# Editing a nanobody against a bacterial DUF503 protein

The target is a bacterial DUF503 domain-containing protein, or possibly one domain of it.

Target sequence: MKYCVGVLRVTLHLPHSHSLKERRSAVSSAKERLKSKFNLSIFEEPTESWQICNLAIACVGESETRVDQALRNSLNELEKDDRLSVLSPSVEYYV

Starting nanobody, numbered sequentially rather than by an antibody scheme: QVQLVESGGGLVQPGGSLRLSCAASGIILSDYDVGWYRQAPGKQRELVARSKTDGSTEYADSVKGRFTISRDNDKSTVYLQMNSLKPEDTAVYYCNIRRYIPDAGLTVSSWGQGTQVTVSS

Here is the predicted structure of the unmutated complex.
Amino acid sequence: MKYCVGVLRVTLHLPHSHSLKERRSAVSSAKERLKSKFNLSIFEEPTESWQICNLAIACVGESETRVDQALRNSLNELEKDDRLSVLSPSVEYYV
Amino acid sequence: QVQLVESGGGLVQPGGSLRLSCAASGIILSDYDVGWYRQAPGKQRELVARSKTDGSTEYADSVKGRFTISRDNDKSTVYLQMNSLKPEDTAVYYCNIRRYIPDAGLTVSSWGQGTQVTVSS
């Protein structure tokens, strides 16, 4: 059986967050939205910053095309969120 | 679909040499930065050498003067010539290709499965 694993890494900047609580709320909302739309595993890296959040977003699927579609759509969802700016996004495929 | 197949690893004595190859299919190699990374047991994967599309190269300090990355875009193959090998060079060596997509603002990369290099007397 063929399968593909891809990992989208993003750094999120929250320029209007003034507390860890606001950061946590915005990020949790974004993660739940992504999980509701796509079959993803999401890891949030612990950080002390109010305004920076690093996520690793993993997807497994039957082909690179399907995985790419899910990960790029996830990136687009994050980029549409007015609370967030996405910095230096990258995708790694394991082939 | 992209495929990366590394070869040329093996067991060698200190002071010896090996030449690694990475056959890359499903891509136009000249569009990609290419590189070799390595991971020793219990350590993080580290950059060994990179050949960028602008013609520049980079090397980890620990391999400068001993290792040479090269590529043959027509044969879609990346090479790593490793000379004066030391036990510290023992690791799995991975081929990596990387491309920045300006329209999407996205860096995309792919990893091969690796080839073992063991340097032992």
């Amino acid at each position: 059986m063929k399968y593909c694993v891809g990992v989208l890494r993003v750094t999120l900047h929250l320029p209007h967050s003034h507390s860890l609580k606001e950061r946590r709320s915005a990020v949790s909302s974004a993660k739940e939205r992504l999980k509701s739309k796509f079959n993803l595993s999401i890891f949030e890296e612990p950080t002390e910053s109010w305004q920076i959040c690093n996520l690793a977003i993993a997807c497994v699927g039957e082909s690179e095309t399907r995985v790419d579609q899910a990960l790029r759509n996830s990136l687009n969802e994050l980029e549409k969120d007015d609370r967030l700016s996405v910095l230096s996004p990258s995708v790694e495929y394991y082939v | 679909q992209v495929q990366l197949v590394e070869s040329g690893g093996g067991l060698v004595q200190p002071g010896g040499s090996l030449r690694l190859s990475c056959a890359a299919s499903g891509i136009i190699l000249s569009d990609y930065d290419v590189g070799w990374y390595r991971q020793a047991p219990g350590k993080q994967r580290e950059l060994v050498a990179r050949s960028k599309t602008d013609g520049s190269t980079e090397y980890a300090d620990s391999v400068k003067g001993r290792f040479t990355i090269s590529r043959d875009n027509d044969k879609s193959t990346v090479y790593l010539q490793m000379n004066s090998l030391k036990p510290e060079d023992t690791a799995v060596y991975y081929c990596n290709i990387r491309r920045y997509i300006p329209d999407a603002g996205l860096t995309v990369s792919s990893w091969g499965q690796g080839t073992q290099v063991t340097v032992s007397s």

Every structure and binding effect described here is computed, not measured.

## 1. Mutant G105S+V108L

G105S+V108L comes out far behind the starting design in the prediction. Both edits lie in the binder's third complementarity-determining region, CDR3, where G105 grazes target P89 and V108 rests against target Y93. The mutant cannot be placed reliably on the target, so there are no new contacts to compare. Losing glycine's flexibility or enlarging residue 108 could each be responsible. The starting sequence remains the working design.

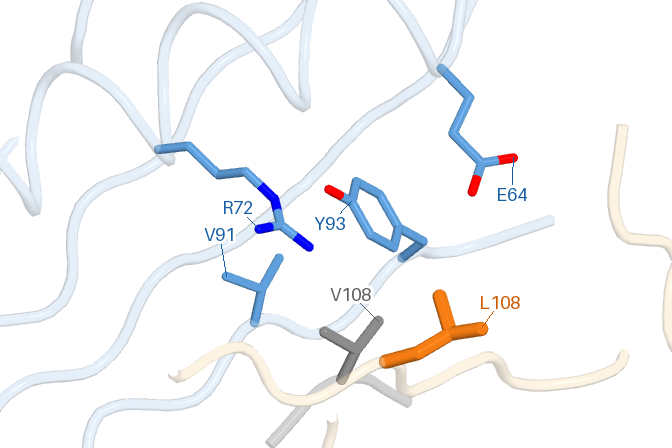
V108L overlaid on the earlier pose, with the old side chain in gray, the new one in orange and target E64, R72, V91 and Y93 in blue. These views use one predicted model apiece and draw its polar contacts as dashes; some don't hold up in repeat predictions, and the text doesn't count them.

## 2. Mutant S110M

S110M is predicted to stabilize the complex. The serine at this CDR3 position only brushes target Y93 and V95, whereas methionine lies against Y93 on a target strand and E64 on a target helix. Its long, flexible, largely nonpolar side chain probably covers surface that serine is too short to reach. This mutant becomes the working design.

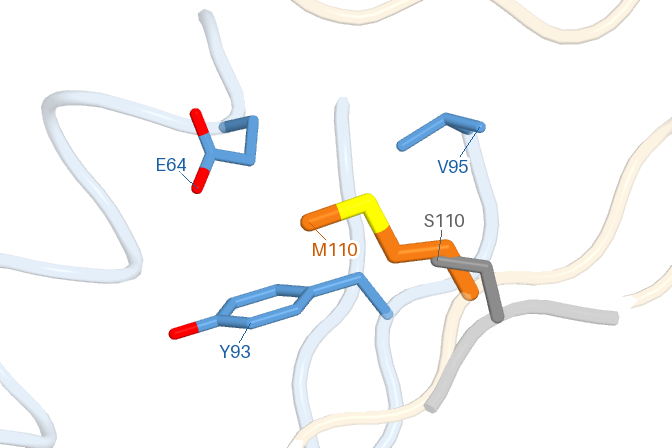
S110M beside target E64, Y93 and V95.

## 3. Mutant L106I

With L106I, computed binding goes down. Leucine and isoleucine at this CDR3 position touch the same target residues, R72, P89, S90 and V91, and binder V2 even gains a backbone hydrogen bond to target E64. The contacts therefore do not explain the loss. Isoleucine branches closer to the backbone, which may make it a poorer fit despite its equal size. The working design keeps L106.

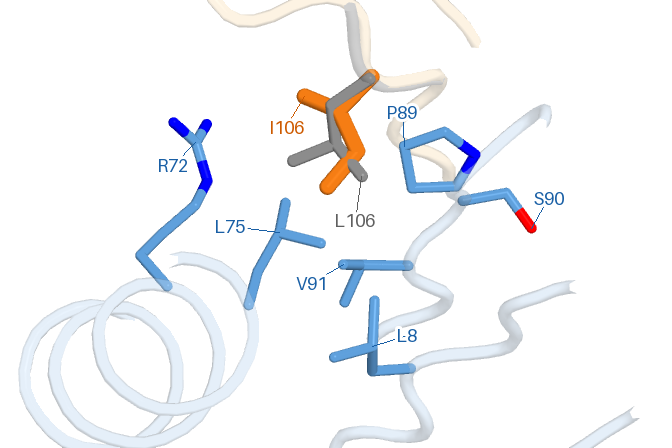
L106I among target R72, P89, S90 and V91.

## 4. Mutant R98E+I101E+M110S

R98E+I101E+M110S leaves computed binding about where it was. Binder residue 98 makes no lasting contact in either form. I101 only skims target R72, while E101 forms a salt bridge with it, and binder V2 adds a backbone hydrogen bond to target E64. Meanwhile, M110S exchanges contact with target E64 and Y93 for contact with V95.

Since methionine has already outperformed serine at 110, a plausible reading is that the new salt bridge offsets its removal. None of these CDR3 edits is carried forward from this mutant.

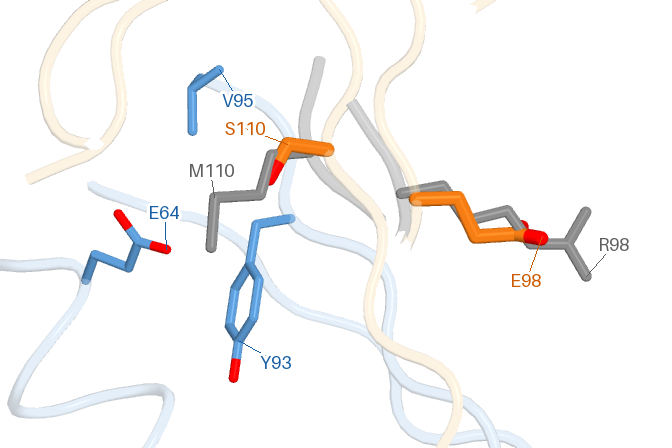
M110S and R98E, with target E64, Y93 and V95.

## 5. Mutant L106H

L106H is predicted to destabilize the complex severely. The binder's leucine nestles among target R72, P89, S90 and V91, and with histidine no dependable binding arrangement emerges. Proline, valine and the carbon stem of arginine offer a largely nonpolar surface, which probably suits leucine better than a flat, polar ring. The edit is dropped.

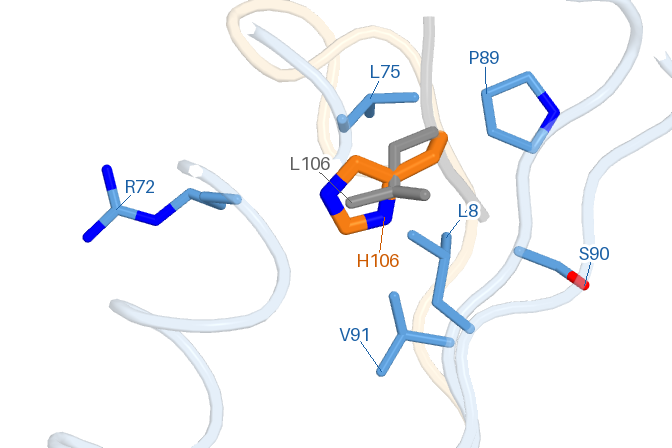
L106H near target R72, L75, P89 and V91.

## 6. Mutant S109Y

Computed binding goes down sharply with S109Y. In the working design, S109 of CDR3 lies against target E92 and makes backbone hydrogen bonds with target V91 and Y93, as neighboring strands do in a β-sheet. The mutant binds in a different orientation: Y109 keeps the backbone link to Y93, loses the one to V91, and contacts target E64, Y93 and V95, with a hydrogen bond to E64.

The large ring seems incompatible with the original pairing, and its new contacts do not compensate. S109 stays.

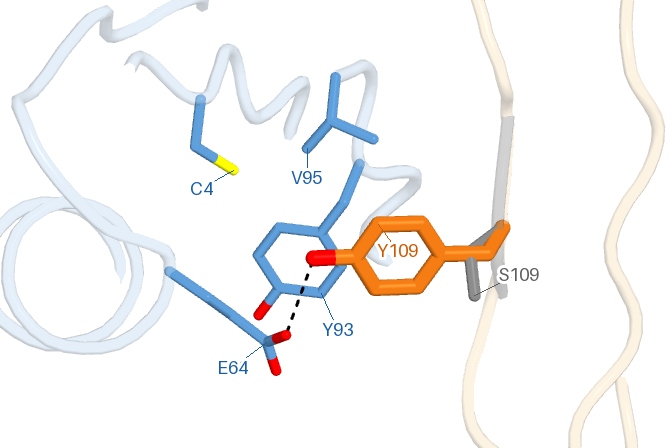
S109Y with target C4, E64, Y93 and V95, the old binder superimposed on the new pose.

## 7. Mutant I101P+L106F+T107R

I101P+L106F+T107R falls far behind in the prediction. Before the edits, binder I101 lightly touches target R72, L106 occupies its nonpolar patch, and T107 pairs its backbone with target P89 and V91. Afterward, the binder's placement is uncertain. Proline restricts the loop, phenylalanine adds bulk and arginine adds length and charge, but their effects cannot be separated. The working design is unchanged.

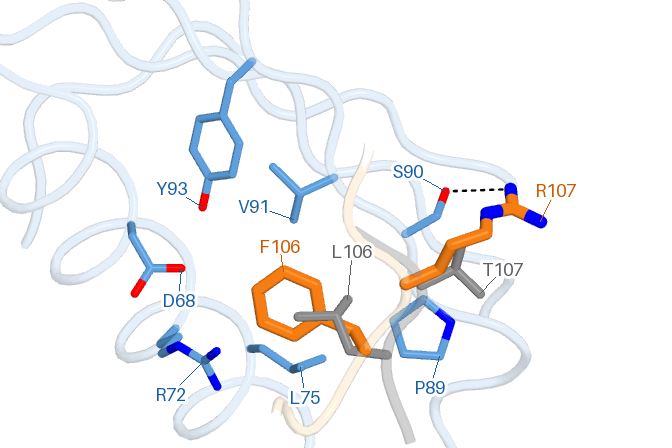
L106F and T107R near target R72, P89, S90 and V91.

## 8. Mutant T107L+V108E+S109V

T107L+V108E+S109V is predicted to destabilize the complex greatly. These edits rewrite the CDR3 segment that runs along the target strand: T107 and S109 supply backbone hydrogen bonds, while V108 leans on target V91 and Y93. The mutant yields no trustworthy model of the complex. Burying a charge against that nonpolar surface could be costly, although the flanking edits may contribute too. All three are discarded.

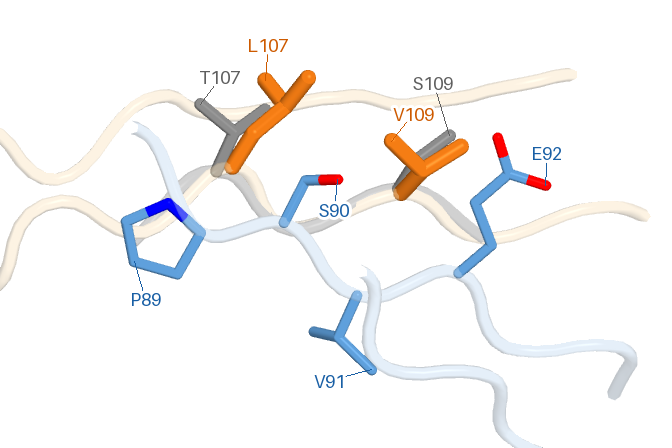
T107L and S109V overlaid on the earlier pose, alongside target P89, S90, V91 and E92.

## 9. Mutant T107I

T107I comes out roughly level with the working design in the prediction. Isoleucine preserves the backbone hydrogen bonds to target P89 and V91 and the contact with target S90. Threonine's hydroxyl thus appears dispensable. Both residues are β-branched and favor an extended backbone, which may be why they are interchangeable here. The working design retains T107.

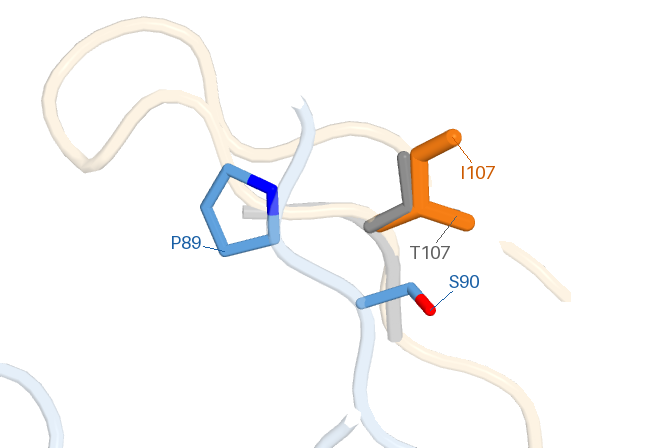
T107I next to target P89 and S90.

## 10. Mutant R98K+A104P+V108Y

Computed binding goes up with R98K+A104P+V108Y. Like valine, binder Y108 sits against target V91 and Y93, but it also forms a hydrogen bond to target E64. Binder residue 98 still has no persistent partner, and P104 adds only a faint touch of target E79 to alanine's glancing contacts with R72 and L75. In the binder framework, Q113 now meets target V95, while L4 loses its contact with V95 and W111 its backbone hydrogen bond to it.

Tyrosine, a nonpolar ring with a polar tip, offers the most visible explanation, though proline could also help by stiffening CDR3. No edit is isolated, and all three enter the working design.

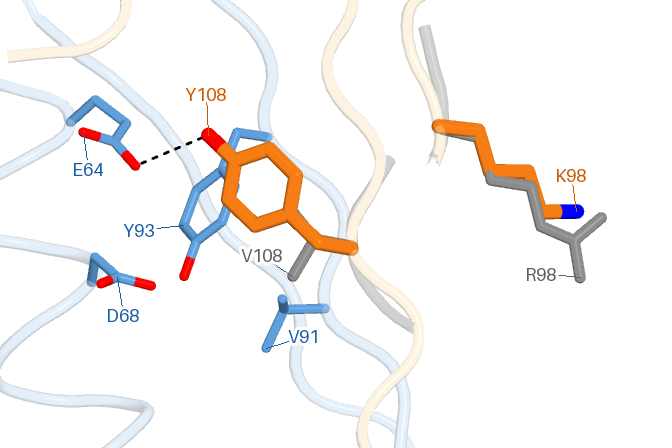
V108Y and R98K, with target E64, D68, V91 and Y93.

## 11. Mutant L106W+T107S+S109V

The prediction puts L106W+T107S+S109V far behind. Binder W106 keeps target R72 and V91 and reaches L8, L71 and L75, but gives up leucine's contacts with P89 and S90. Binder S107 loses the backbone hydrogen bond to P89 and the contact with S90, while V109 retains serine's partners.

The bulky indole may pull CDR3 away from the P89 end of the pairing, though the other edits could share the blame. Reaching additional hydrophobic residues is not enough, and the mutant is set aside.

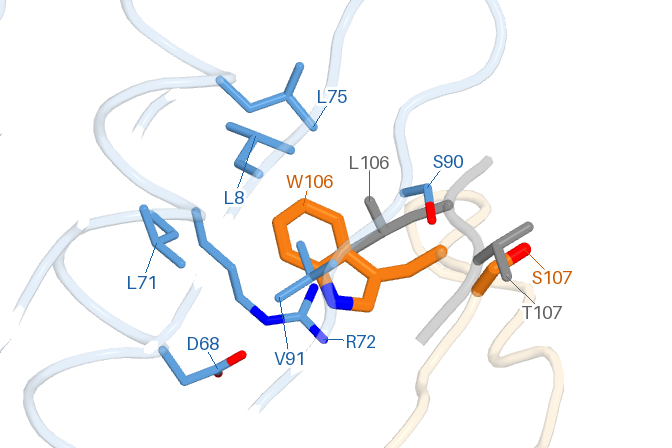
L106W and T107S among target L8, L71, R72, L75, S90 and V91.

## 12. Mutant T53I+I101E

T53I+I101E comes out ahead in the prediction. Binder residue 53, in CDR2, has no consistent contact before or after. In CDR3, glutamate replaces isoleucine's marginal contact with a salt bridge to R72 on the target helix, and binder L106 no longer rests on that arginine.

Charge pairing is the likelier source of the gain, consistent with the apparent trade-off in mutant 4, but this comparison cannot exclude a role for T53I. Both edits join the working design.

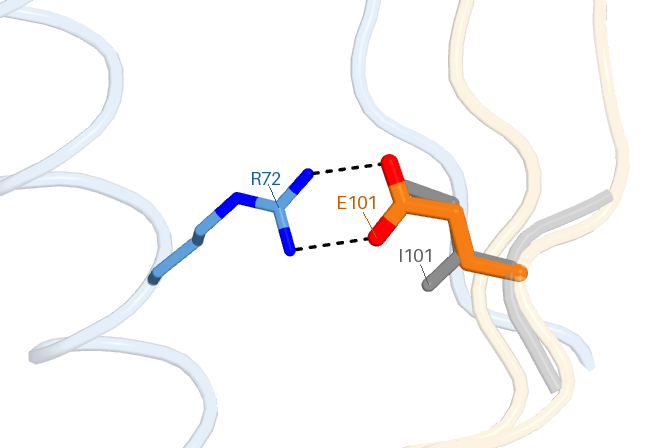
I101E facing target R72.

## 13. Mutant G105L

G105L sends computed binding steeply down. Binder G105 makes only slight contact with target P89, yet the leucine mutant has no reliable placement. Glycine may be needed for a backbone conformation that other residues adopt poorly, or there may be no room for a side chain. Either idea also fits the serine in mutant 1. G105 is retained.

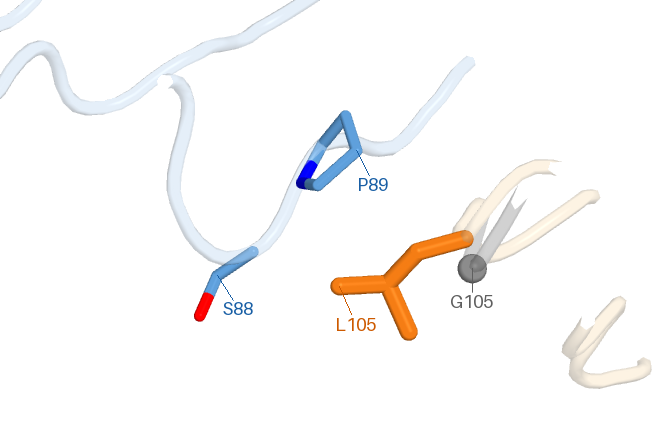
G105L beside target S88 and P89.

## 14. Mutant E101I

E101I is predicted to destabilize the complex. Restoring isoleucine reduces the salt bridge with target R72 to a passing touch, and renewed contact between binder L106 and R72 does not make up for it. Because I53 is still present, this reversal isolates position 101 and shows that glutamate itself improves the prediction. The working design keeps E101.

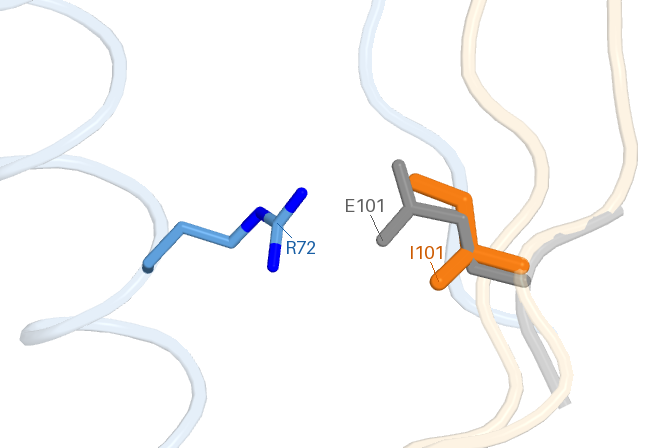
E101I opposite target R72.

## 15. Mutant G105W+L106F+T107P

For G105W+L106F+T107P, computed binding goes far down. The original CDR3 segment lies along target P89, S90 and V91, but where the mutant would sit is unclear. Proline lacks the amide hydrogen that residue 107 can donate in strand pairing, and tryptophan replaces a glycine already seen to be sensitive. Either could be damaging, as could the larger ring at 106. None of the edits is kept.

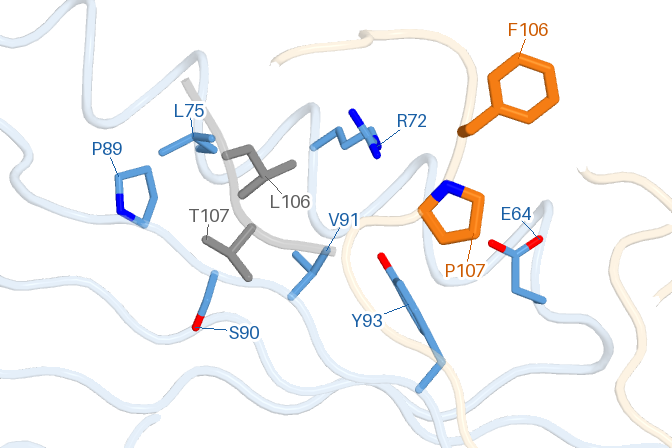
L106F and T107P superimposed on the earlier pose, near target R72, P89, S90 and V91.

## 16. Mutant E101A

E101A lands far behind the working design in the prediction. Alanine loses the salt bridge to target R72 and finds no stable contact in its place, although binder W111 regains a backbone hydrogen bond to target V95. The penalty exceeds that of isoleucine, perhaps because that mutant preserves some contact with R72 through binder residues 101 and 106. Glutamate stays.

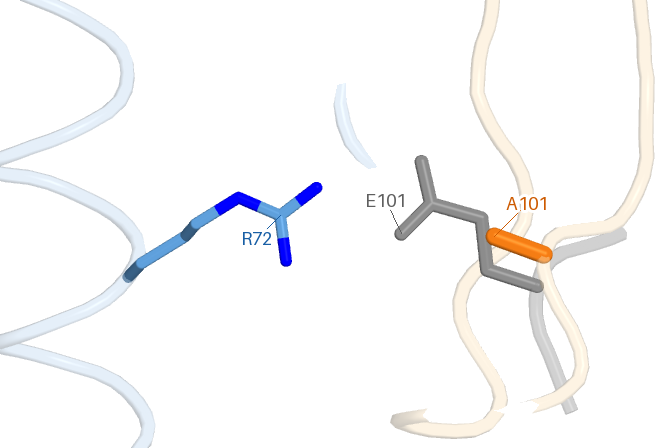
E101A with target R72.

## 17. Mutant L106F+Y108L

L106F+Y108L is predicted to destabilize the complex by a wide margin. Binder F106 keeps target P89 and V91 but trades S90 for R72. Binder L108 touches only target Y93, losing tyrosine's hydrogen bond to E64 and its contact with V91. Framework residues L4 and W111 recover their links to target V95.

The losses at 108 offer a ready explanation, but position 106 is sensitive even to a leucine isomer, so both edits may matter. Neither is adopted.

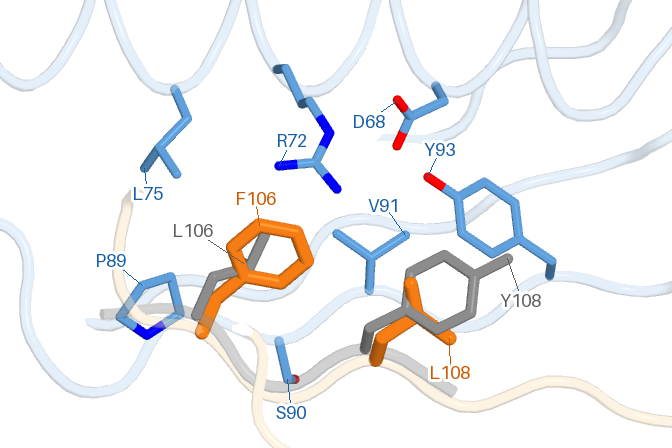
L106F and Y108L with target R72, P89, S90, V91 and Y93.

## 18. Mutant L106K+S109D

Computed binding goes down heavily with L106K+S109D. Binder L106 normally covers target P89, S90 and V91, and S109 lies against target E92. The mutant's position is too uncertain to assign contacts. In the old arrangement, lysine would bring a charge onto a mostly nonpolar patch and aspartate would face another acid, both plausible penalties. The working design stands.

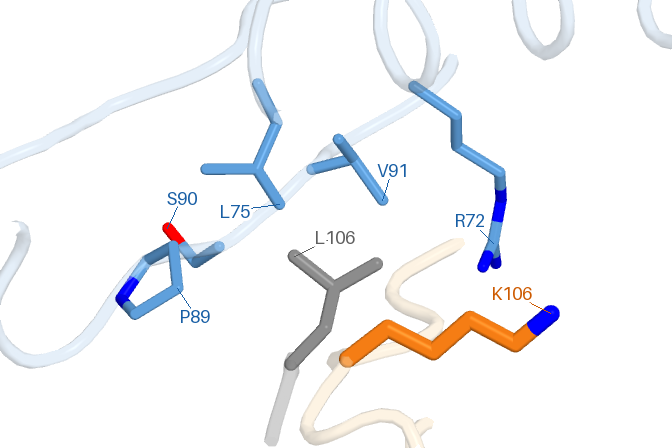
L106K overlaid on the earlier pose, among target R72, L75, P89, S90 and V91.

## 19. Mutant E101D+L106Y

E101D+L106Y comes out a long way behind in the prediction. Aspartate retains the negative charge but makes no salt bridge with target R72, possibly because it is one methylene shorter. Binder Y106 gains target R72 and L75 while losing S90. In the framework, W111 loses both its hydrogen bond and its packing with target E92, and Q113 gains a hydrogen bond to the backbone of target V95.

The shorter acid, the larger ring or both may disturb the interface. Neither edit is carried forward.

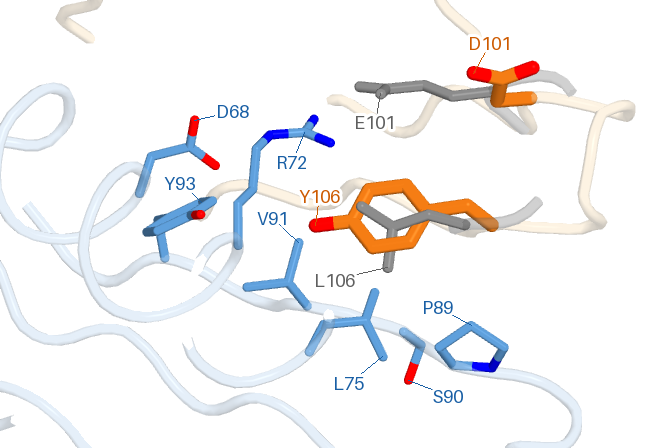
L106Y and E101D near target R72, L75, P89, S90 and V91.

## The resulting design

The best design overall is mutant 12, which carries T53I+R98K+I101E+A104P+V108Y+S110M relative to the start. It comes out far ahead of the starting nanobody in the prediction, and its interface is modelled with confidence.

Final sequence: QVQLVESGGGLVQPGGSLRLSCAASGIILSDYDVGWYRQAPGKQRELVARSKIDGSTEYADSVKGRFTISRDNDKSTVYLQMNSLKPEDTAVYYCNIKRYEPDPGLTYSMWGQGTQVTVSS

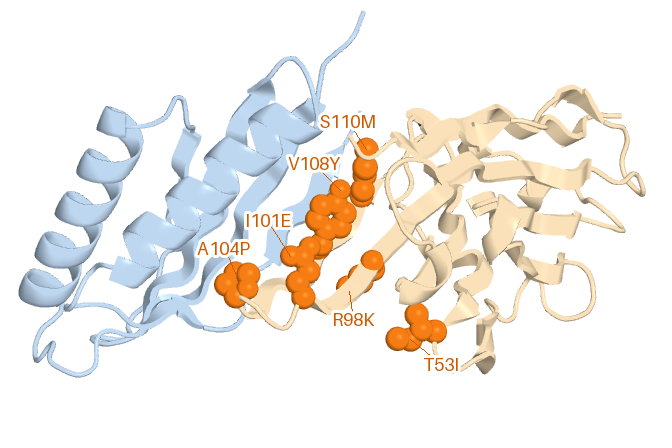
The whole final complex, with the target in pale blue, the binder in pale orange and side chains that differ from the start as orange spheres.

## What this target wants from a binder

The predictions favor a binder that lays a strand alongside target residues P89 to Y93, held by backbone hydrogen bonds from binder positions 107, 109 and 111. Position 107 accepts threonine or isoleucine, and 109 does best as a small serine. Framework W111, which is never varied, also engages target E92 and Y94.

Around this pairing, the favored side chains reach toward the target's helical residues. Glutamate at binder position 101 forms a salt bridge with target R72, and methionine at 110 spans target E64 and Y93. Tyrosine at 108 covers target V91 and Y93 while hydrogen bonding to E64, though its benefit is seen only alongside other edits. The separate value of binder I53, K98 and P104 is unknown.

The predictions also favor keeping glycine at binder position 105 and leucine at 106, against target P89, S90 and V91. Single edits argue against bulk at 105 or 109, altered branching or a polar ring at 106, and loss of the acid at 101. With less certainty, combined edits warn against large aromatics at 106, proline at 107, a shorter acid at 101, and charges at 106, 108 or 109.